# An antibody Fv against TonB

An arginine on one strand of TonB sits between two loops of the starting antibody, with a proline and a phenylalanine packed against it. The target is this energy transducer from Acetobacteraceae, possibly a single domain of it. All structures and binding effects here are computed, and none is measured.

Target sequence: MAPPRPGCPDVIGYPAAERQRGVTGAVGLRLRVSDDGRVVEARIAQTSGDAALDEAAQRGIRRCRFVPALRDGVPVWGSRDYRVVFQLD

Starting Fv: VH: QVQLVQSGAEVKKPGASVKVSCKVSGYKFNWLPLHWVRQAPGKGLEWMGGFVDFFHKPIYAQKFQGRVTMTEDTSTDTAYMELSSLRSEDTAVYYCATVPPGIPSNFVLDPWGRGTLVTVSS VL: QSALTQPPSASGSPGQSVTISCTGTSSDVDRLGLVSWYQQHPGKAPKLMIYEVSGRPSGVPDRFSGSKSGNTASLTVSGLQAEDEADYYCSSSNEEEKVMVFGTGTKVTVL

Predicted starting complex, target first:
Amino acid sequence: MAPPRPGCPDVIGYPAAERQRGVTGAVGLRLRVSDDGRVVEARIAQTSGDAALDEAAQRGIRRCRFVPALRDGVPVWGSRDYRVVFQLD
Amino acid sequence: QVQLVQSGAEVKKPGASVKVSCKVSGYKFNWLPLHWVRQAPGKGLEWMGGFVDFFHKPIYAQKFQGRVTMTEDTSTDTAYMELSSLRSEDTAVYYCATVPPGIPSNFVLDPWGRGTLVTVSS
Amino acid sequence: QSALTQPPSASGSPGQSVTISCTGTSSDVDRLGLVSWYQQHPGKAPKLMIYEVSGRPSGVPDRFSGSKSGNTASLTVSGLQAEDEADYYCSSSNEEEKVMVFGTGTKVTVL
């Protein structure tokens, strides 16, 4: 049986304008994740210092699915901290 | 790539303290969680705690409360773990580890430092 | 304080499969969460093999697989090779309570 889906690094795109300007950072998100792995709430807990990176992370994370919290083997709602890193190579 | 470079081996007497360092390169230090894990010779892995949320305050495993202090210096991208009142059973390899940026967990440890052996003997 | 229970050892011949279990031993404070598996060769740091029950990091061969049924997670190593001889540790984490615990470890021997 396939496991619950991991997060979604590929769905959260690097904003093109910020990438071209060399803007980097990490966005700290506090998530509320449902018992089926959906993101039902995403709050910015730590800004990257750039509003566009923050918005891209916050909006993009809602398209992700997470492995839900478990209680005695049963999926339950829970909170999760997630960091979106925008870095250039 | 993220690299973790730890300080060298130490020999201590019972009752002393030890402070192990872990320098992070490849990312800014506070972009990712950082954990400390130890392993006594011939024994298993023990999670000691780490910087796992956004508030730069460490969370300690219950076993080490009162004896461990974890700190960071963001100007040098270096984390520190200090263990006080050392006993012989604190002889162990002490690892730092961080979390890969593409995996959606604060508790998936990759990569690891190479470890710092702390020997406590009289 | 509690550790997840693993068998102390497991063995197989080259080409065979070995399955290692990881079971919650515990009171409610050690609630099972997301399970990872680590491989450790003597004198080396642990290496992540499996995350979130069955996810495999880049560079880990697909002969390493993870699964979970009830309160027990499993690591299966198929097509055993000599380099698979190592200690294997599971871990469980609870992201909301911000805690993790390791299993007791399993020494895998390739005969």
């Amino acid at each position: 049986m396939a496991p619950p889906r991991p997060g979604c690094p590929d769905v959260i795109g690097y904003p093109a304008a910020e990438r071209q300007r060399g803007v980097t950072g990490a966005v700290g998100l506090r998530l509320r994740v449902s018992d089926d792995g959906r993101v039902v709430e995403a709050r910015i807990a730590q800004t990257s210092g750039d509003a566009a990176l923050d918005e891209a992370a916050q909006r993009g994370i809602r398209r992700c699915r997470f492995v839900p919290a478990l209680r005695d083997g049963v999926p339950v709602w829970g909170s999760r901290d997630y960091r979106v890193v925008f870095q250039l190579d | 790539q993220v690299q973790l470079v730890q300080s060298g081996a130490e020999v201590k007497k019972p009752g002393a303290s030890v402070k192990v360092s872990c320098k992070v390169s490849g990312y800014k230090f506070n972009w990712l969680p950082l954990h400390w894990v130890r392993q006594a010779p011939g024994k298993g892995l023990e999670w000691m705690g780490g910087f796992v949320d956004f508030f730069h305050k460490p969370i300690y495993a219950q076993k080490f409360q009162g004896r461990v202090t974890m700190t960071e210096d963001t100007s040098t991208d270096t984390a520190y773990m200090e263990l006080s009142s050392l006993r012989s059973e604190d002889t162990a390899v002490y690892y730092c580890a961080t979390v890969p940026p593409g995996i959606p967990s604060n508790f998936v440890l990759d990569p690891w430092g190479r470890g710092t052996l702390v020997t406590v003997s009289s | 304080q509690s550790a997840l229970t693993q068998p102390p050892s497991a063995s197989g011949s080259p080409g065979q499969s070995v399955t290692i279990s990881c079971t919650g031993t515990s009171s409610d404070v050690d609630r099972l969460g997301l399970v990872s598996w680590y491989q450790q060769h003597p004198g080396k740091a642990p290496k992540l093999m499996i995350y979130e029950v069955s996810g495999r990091p880049s560079g880990v061969p697909d002969r390493f697989s993870g699964s979970k049924s009830g309160n027990t997670a499993s690591l299966t190593v198929s097509g055993l090779q000599a380099e698979d001889e190592a200690d294997y540790y599971c871990s469980s984490s609870n992201e909301e309570e911000k805690v993790m615990v390791f299993g007791t470890g399993t020494k895998v021997t390739v005969l």

HC and LC mark the antibody's heavy and light chains, and residues without a prefix, such as that arginine, R83, belong to TonB. Numbering is sequential along each chain. Each variant is built on the best design so far and compared with it.

## The light chain and CDR-H1

LC R31F + LC V99T ranks higher than the start and is carried forward. These positions, in CDR-L1 and CDR-L3, make no steady contact with TonB before or after. Elsewhere, LC D30 settles against L70 and R71, while R30 trades its packing with HC F55 for a salt bridge to HC D53. Any benefit appears indirect and cannot be assigned to either substitution.

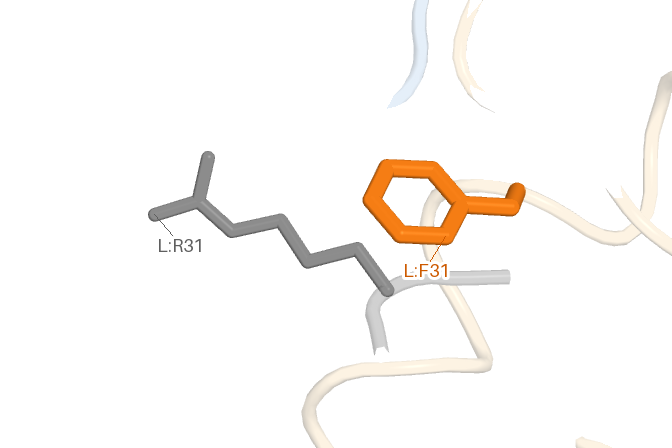
LC R31F, with the old binder overlaid on the new pose, the old side chain gray and the new orange; target residues, blue in the close-ups, are too distant to appear here. These views use one predicted model apiece and draw its polar contacts as dashes; the description keeps to bonds found in a majority of the models.

HC W31Q + LC Y51K is predicted to weaken binding greatly. The model cannot place this variant reliably. The CDR-H1 tryptophan had covered T24, G25, A26, V85 and Q87, whereas framework residue LC Y51 had no lasting contact. Losing a broad ring over small and nonpolar residues is the likelier cause, though the framework lysine may contribute.

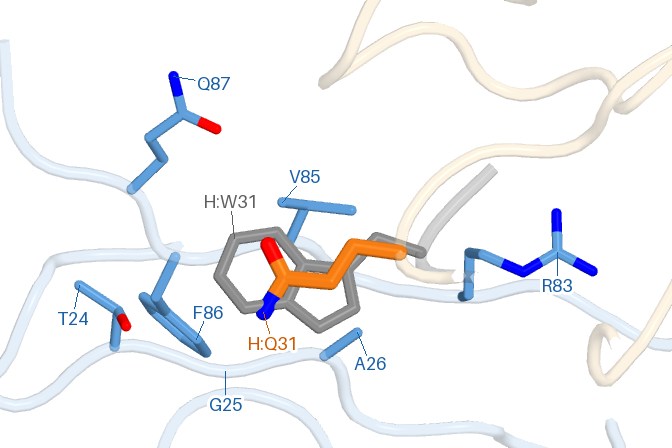
HC W31Q beside T24, G25, A26, V85 and Q87.

HC Y27H + LC L34R + LC E96Q is expected to reduce affinity. In CDR-H1, histidine hydrogen-bonds to Q87 in place of the tyrosine's packing on V85 and Q87. In CDR-L1, arginine exchanges the leucine's packing on V67 for a backbone hydrogen bond and brings a positive charge close to R80. The CDR-L3 glutamine loses the glutamate's contact with S79. The new bonds apparently fail to offset the lost packing and likely repulsion.

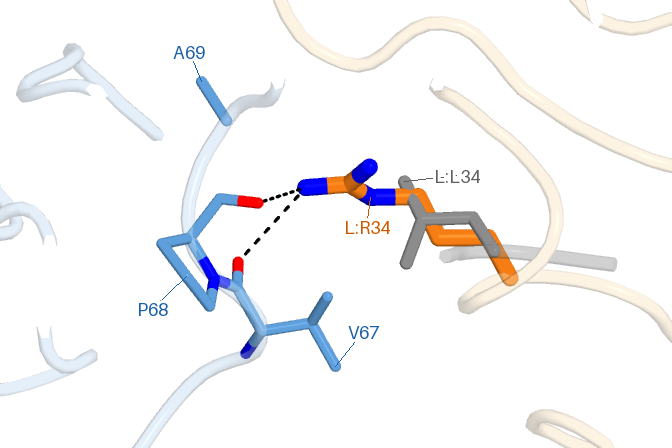
LC L34R near V67, P68 and A69.

## CDR-H2 and CDR-H3 along the R83 strand

HC V52I + HC P104L + LC L34Y is predicted to strengthen binding and becomes the best design so far. In CDR-H3, proline had packed on F66 and made a backbone hydrogen bond to R80. Leucine gives up that bond but reaches across G7, C8, F66 and Y82, a largely nonpolar patch, and neighboring HC I103 gains a backbone hydrogen bond with Y82. LC Y34 adds L70 to the existing V67 contact. In CDR-H2, HC I52 only grazes R83, as valine did. Broader packing is a plausible explanation, but this variant alone cannot divide the credit.

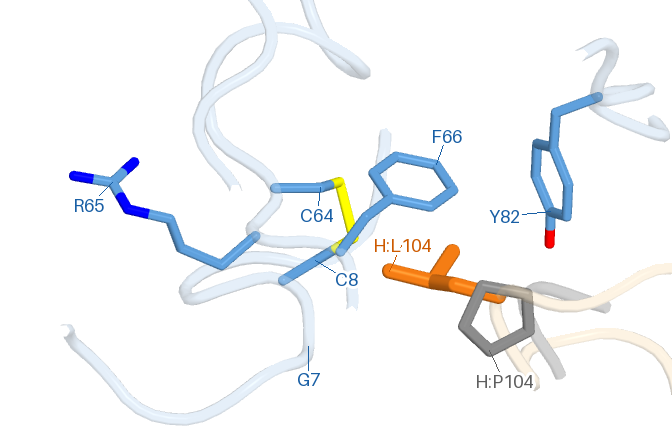
HC P104L among G7, C8, F66 and Y82.

The reversion HC I52V leaves predicted affinity about the same, so isoleucine stays. Valine loses the faint contact with R83, while LC K98 gains packing on D81 and HC W31 slips off Q87. The extra methyl group seems to have contributed little to the preceding gain.

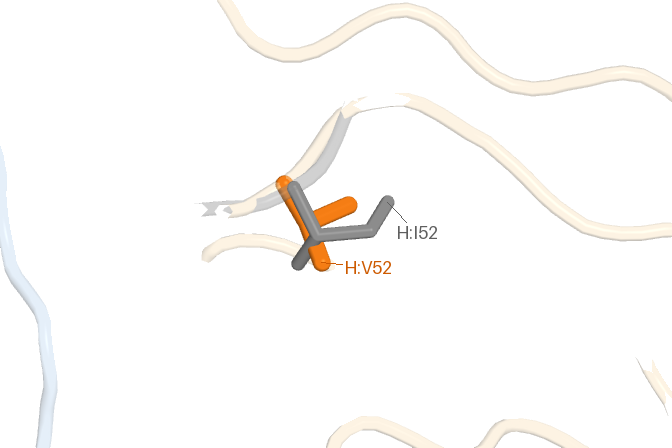
HC I52V, with no target residue near enough to draw.

HC P33L + HC I52W + HC H56T ranks far lower. No dependable pose emerges. HC P33 in CDR-H1 and HC I52 had only brushed R83, and HC H56 in CDR-H2 had only brushed Q46, so lost contacts explain little. The bulkier leucine and tryptophan may crowd or reshape the loops.

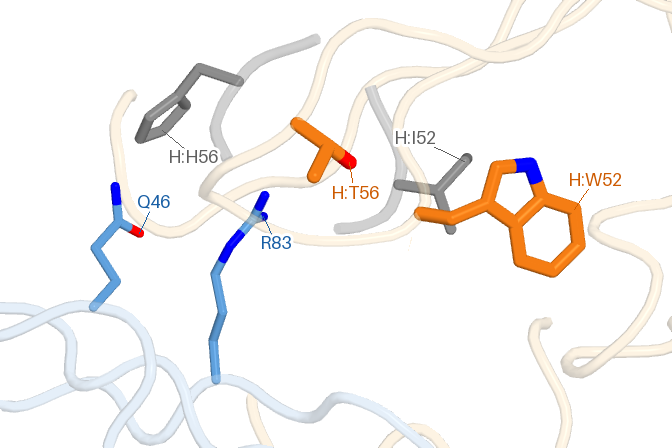
HC I52W + HC H56T near Q46 and R83, with the variant overlaid on the earlier design's pose.

With HC L32I + HC N106L, binding is predicted to weaken. The CDR-H1 position stays at the fringe of R83 and V85 with either side chain. In CDR-H3, asparagine had hydrogen-bonded to the D81 backbone, which a leucine side chain cannot do, and the replacement hardly meets D81. That missing bond is the clearest suspect, although LC E52 also loses its packing on V67.

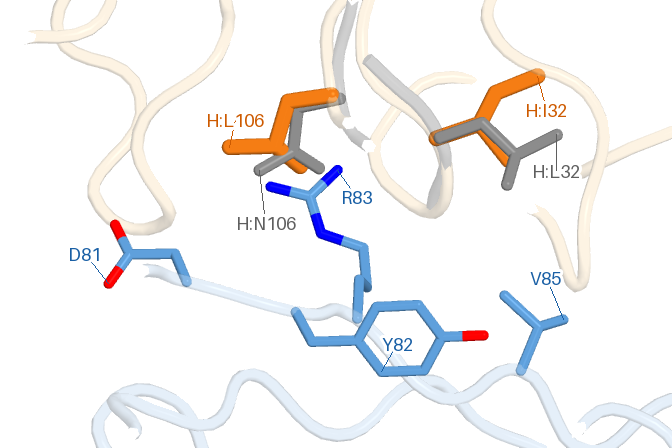
HC N106L + HC L32I alongside D81, Y82, R83 and V85.

HC W31M + HC L104M is expected to reduce affinity. HC M31 keeps G25 and A26 but gives up the tryptophan's contacts with T24, V85 and Q87. HC M104 holds G7 and F66, trades C8 and Y82 for P6, and regains the backbone bond to R80. Either could be responsible, though the shrunken CDR-H1 contact again suggests that this surface suits a broad ring.

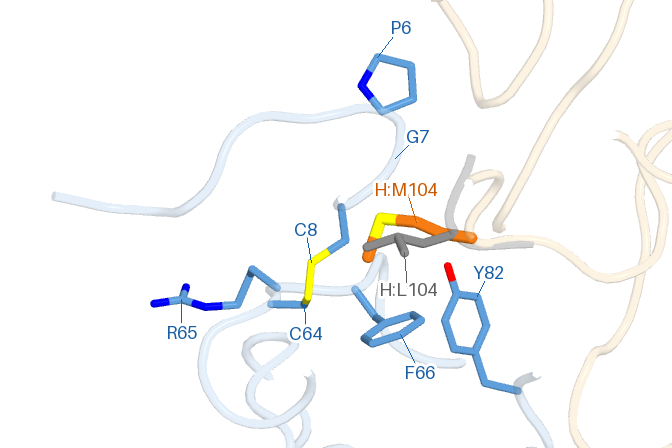
HC L104M among P6, G7, C8, F66 and Y82.

On its own, HC D53G is expected to enhance affinity, and it is kept. The CDR-H2 aspartate had made a backbone hydrogen bond to R83 while holding its negative charge near D81. Glycine preserves the bond and removes the charge, so relief of repulsion is a reasonable inference, perhaps helped by a more flexible backbone. Farther away, LC L32 gains packing on L70, LC D30 no longer sits close to the like-charged D72, and LC E52 leaves V67.

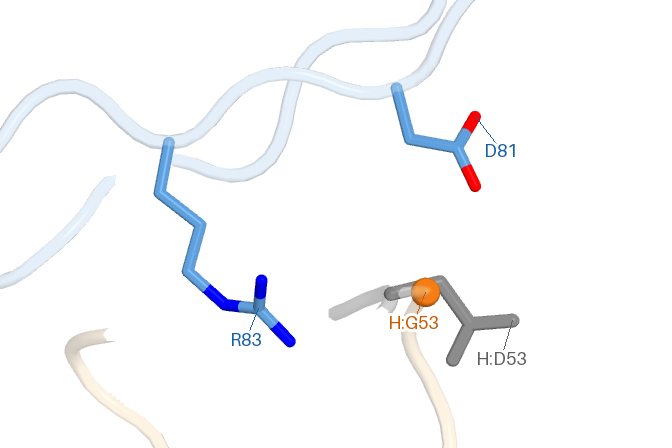
HC D53G beside D81 and R83.

## CDR-H3 at the F66 patch

HC G102N + HC L104P ranks lower. Where glycine had skimmed Y82, asparagine makes equally faint contact with G7 and P9. Proline retains only F66 from the leucine's patch, and LC L32 comes off L70. Reduced coverage probably accounts for at least part of the decline.

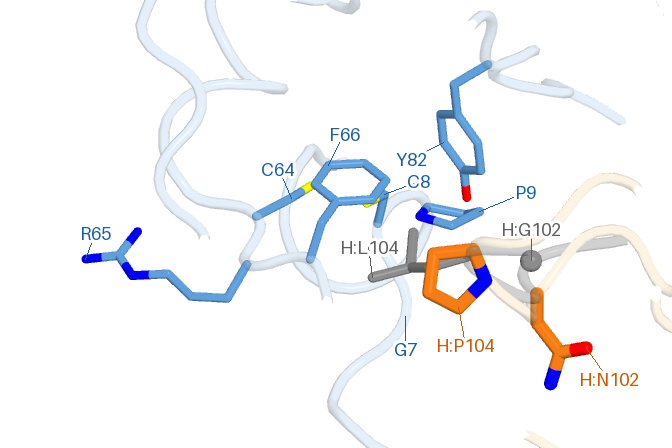
HC L104P + HC G102N near G7, C8, P9, F66 and Y82.

HC L104P alone is also predicted to weaken binding. Proline recovers the backbone bond to R80 but loses G7, C8 and Y82, and the bond between HC I103 and Y82 disappears. New contacts from HC Y27 to Q87 and from LC E52 to V67 do not make up the difference. This isolates an advantage for leucine over proline, probably from its longer reach and the loop shape it permits.

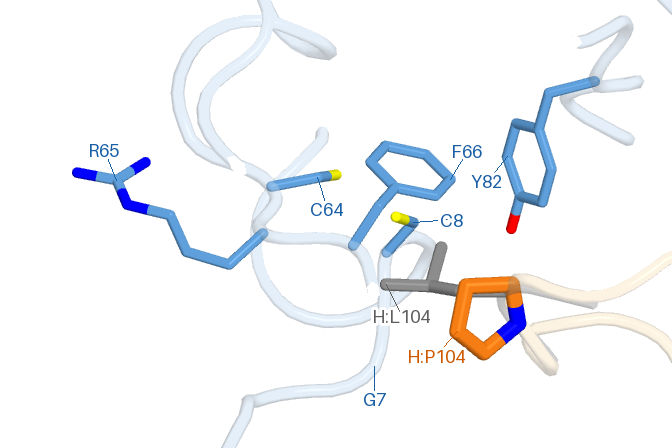
HC L104P facing G7, C8, F66 and Y82.

For HC L104R + LC S54N, no clear change in affinity is predicted, and the pair is not adopted. Arginine keeps F66 and replaces the leucine's other packing with hydrogen bonds to the R65 backbone and, through its own backbone, to R80. The CDR-L2 position stays clear of the target, while salt bridges form from LC E52 to R5 and from LC E95 to R80. A long polar side chain can apparently serve here when new polar contacts compensate.

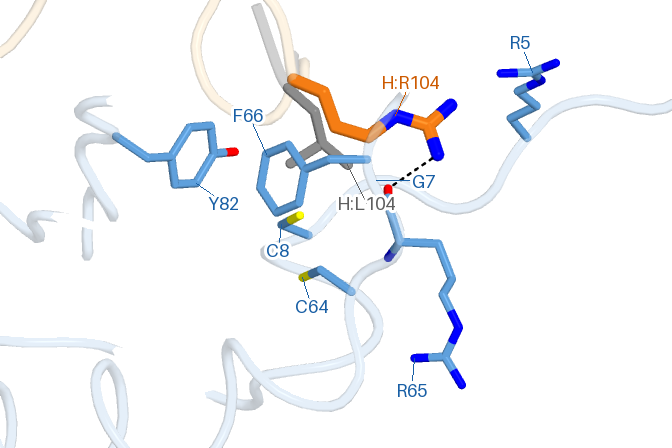
HC L104R near R5, R65, F66 and Y82.

HC F29V + HC G102N + HC L104P ranks below the best design so far. Neither side chain at HC position 29, in CDR-H1, engages TonB steadily, and HC N102 merely skirts G7, C8 and P9. Proline touches both F66 and Y82 this time, but misses G7 and C8, and HC I103 again loses its bond to Y82. The result fits the cost of proline alone.

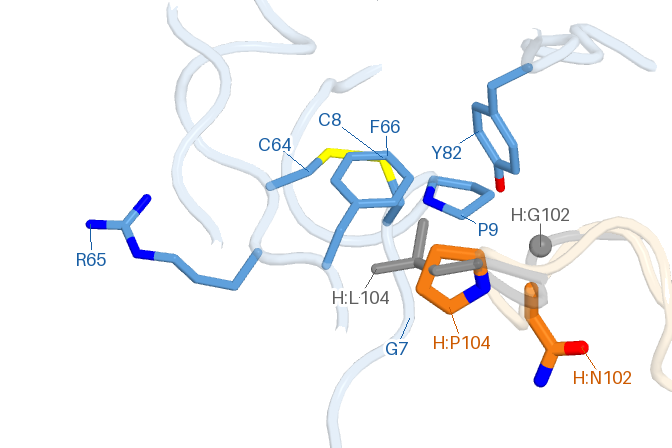
HC L104P + HC G102N around G7, C8, P9, F66 and Y82.

Affinity is expected to fall with HC G53D + HC G102N + HC L104P. The restored aspartate forms a salt bridge with R30, but backbone bonds to R83 are lost both there and at HC N30. HC N102 packs on P9. Proline contacts P6, F66 and Y82 and bonds to R80, again without G7, C8 or the HC I103 bond. The salt bridge does not rescue the combination, perhaps because the hold on the R83 strand loosens.

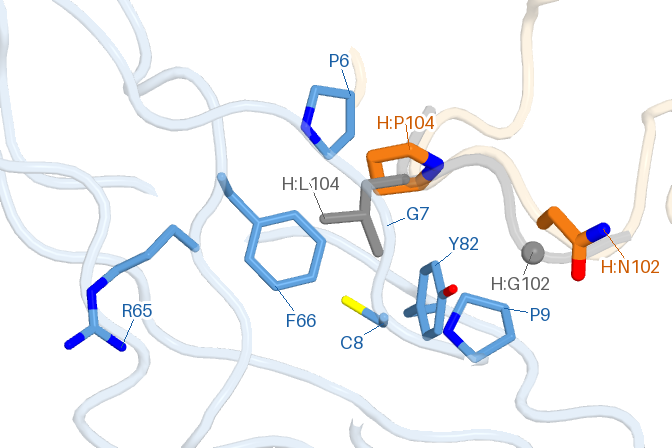
HC L104P + HC G102N beside P6, P9, F66 and Y82.

## The L70 loop and the surface around G28

HC P33A + LC L32T ranks lower. Alanine, like proline, has only marginal contact with R83. In CDR-L1, the shorter, more polar threonine scarcely reaches L70, where leucine had packed. Loss of this nonpolar contact is the visible explanation, though removing proline could also loosen CDR-H1.

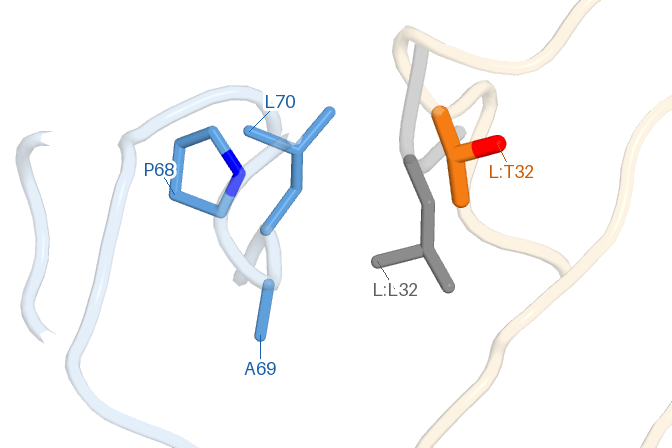
LC L32T next to P68, A69 and L70.

HC F54W + LC Y34V is predicted to weaken binding. The CDR-H2 phenylalanine had nestled against G28, L29, A45, D81 and R83, whereas tryptophan retains only A45, suggesting that the larger ring does not fit. In the best design so far, LC Y34 packs on V67 and hydrogen-bonds to both its backbone and R80. Valine keeps only the packing. Either loss could explain the result.

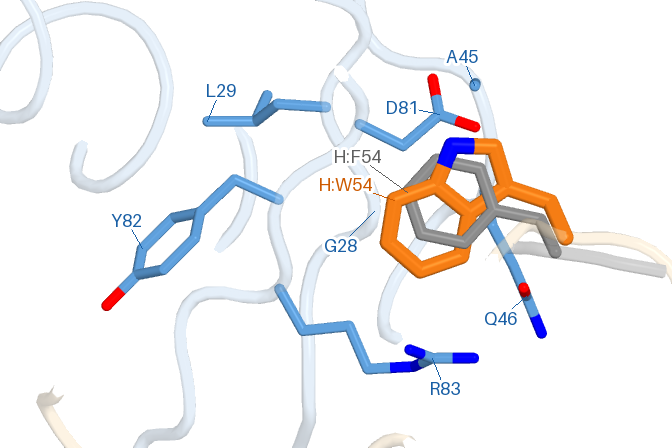
HC F54W near G28, L29, A45, D81 and R83.

## The whole interface

The best design overall carries HC V52I + HC D53G + HC P104L and LC R31F + LC L34Y + LC V99T. It ranks far higher than the start, and its interface is predicted with confidence.

Final Fv: VH: QVQLVQSGAEVKKPGASVKVSCKVSGYKFNWLPLHWVRQAPGKGLEWMGGFIGFFHKPIYAQKFQGRVTMTEDTSTDTAYMELSSLRSEDTAVYYCATVPPGILSNFVLDPWGRGTLVTVSS VL: QSALTQPPSASGSPGQSVTISCTGTSSDVDFLGYVSWYQQHPGKAPKLMIYEVSGRPSGVPDRFSGSKSGNTASLTVSGLQAEDEADYYCSSSNEEEKTMVFGTGTKVTVL

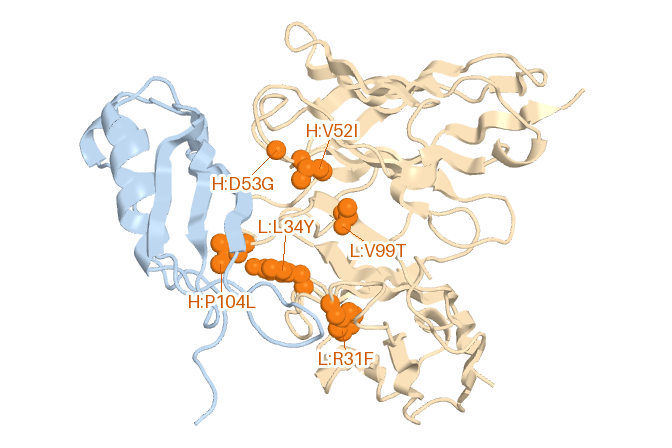
The final complex, with TonB pale blue, the Fv pale orange and the side chains that differ from the start as orange spheres.

The predictions favor a binder that hydrogen-bonds along the D81–R83 strand and covers the patches around it. HC N30, HC I52, HC G53 and HC I103 bond through their backbones, while the side chains of HC N106 and LC K98 engage D81. Single substitutions give the firmest guidance: glycine over aspartate at HC 53, and leucine over proline at HC 104 against G7, C8, F66 and Y82. Arginine also appears tolerated at HC 104.

The remaining preferences are inferred from combined substitutions. They point to a broad tryptophan at HC 31 over T24–A26 and V85, tyrosine at HC 27 against V85 and Q87, and a phenylalanine-sized ring at HC 54 over G28 and A45. On the light chain, they favor leucine at LC 32 against L70 and tyrosine at LC 34 for both packing and hydrogen bonding. The predictions argue against shrinking these side chains, adding bulk around R83, removing the polar side chain at HC 106, or placing a like charge next to R80 or D81.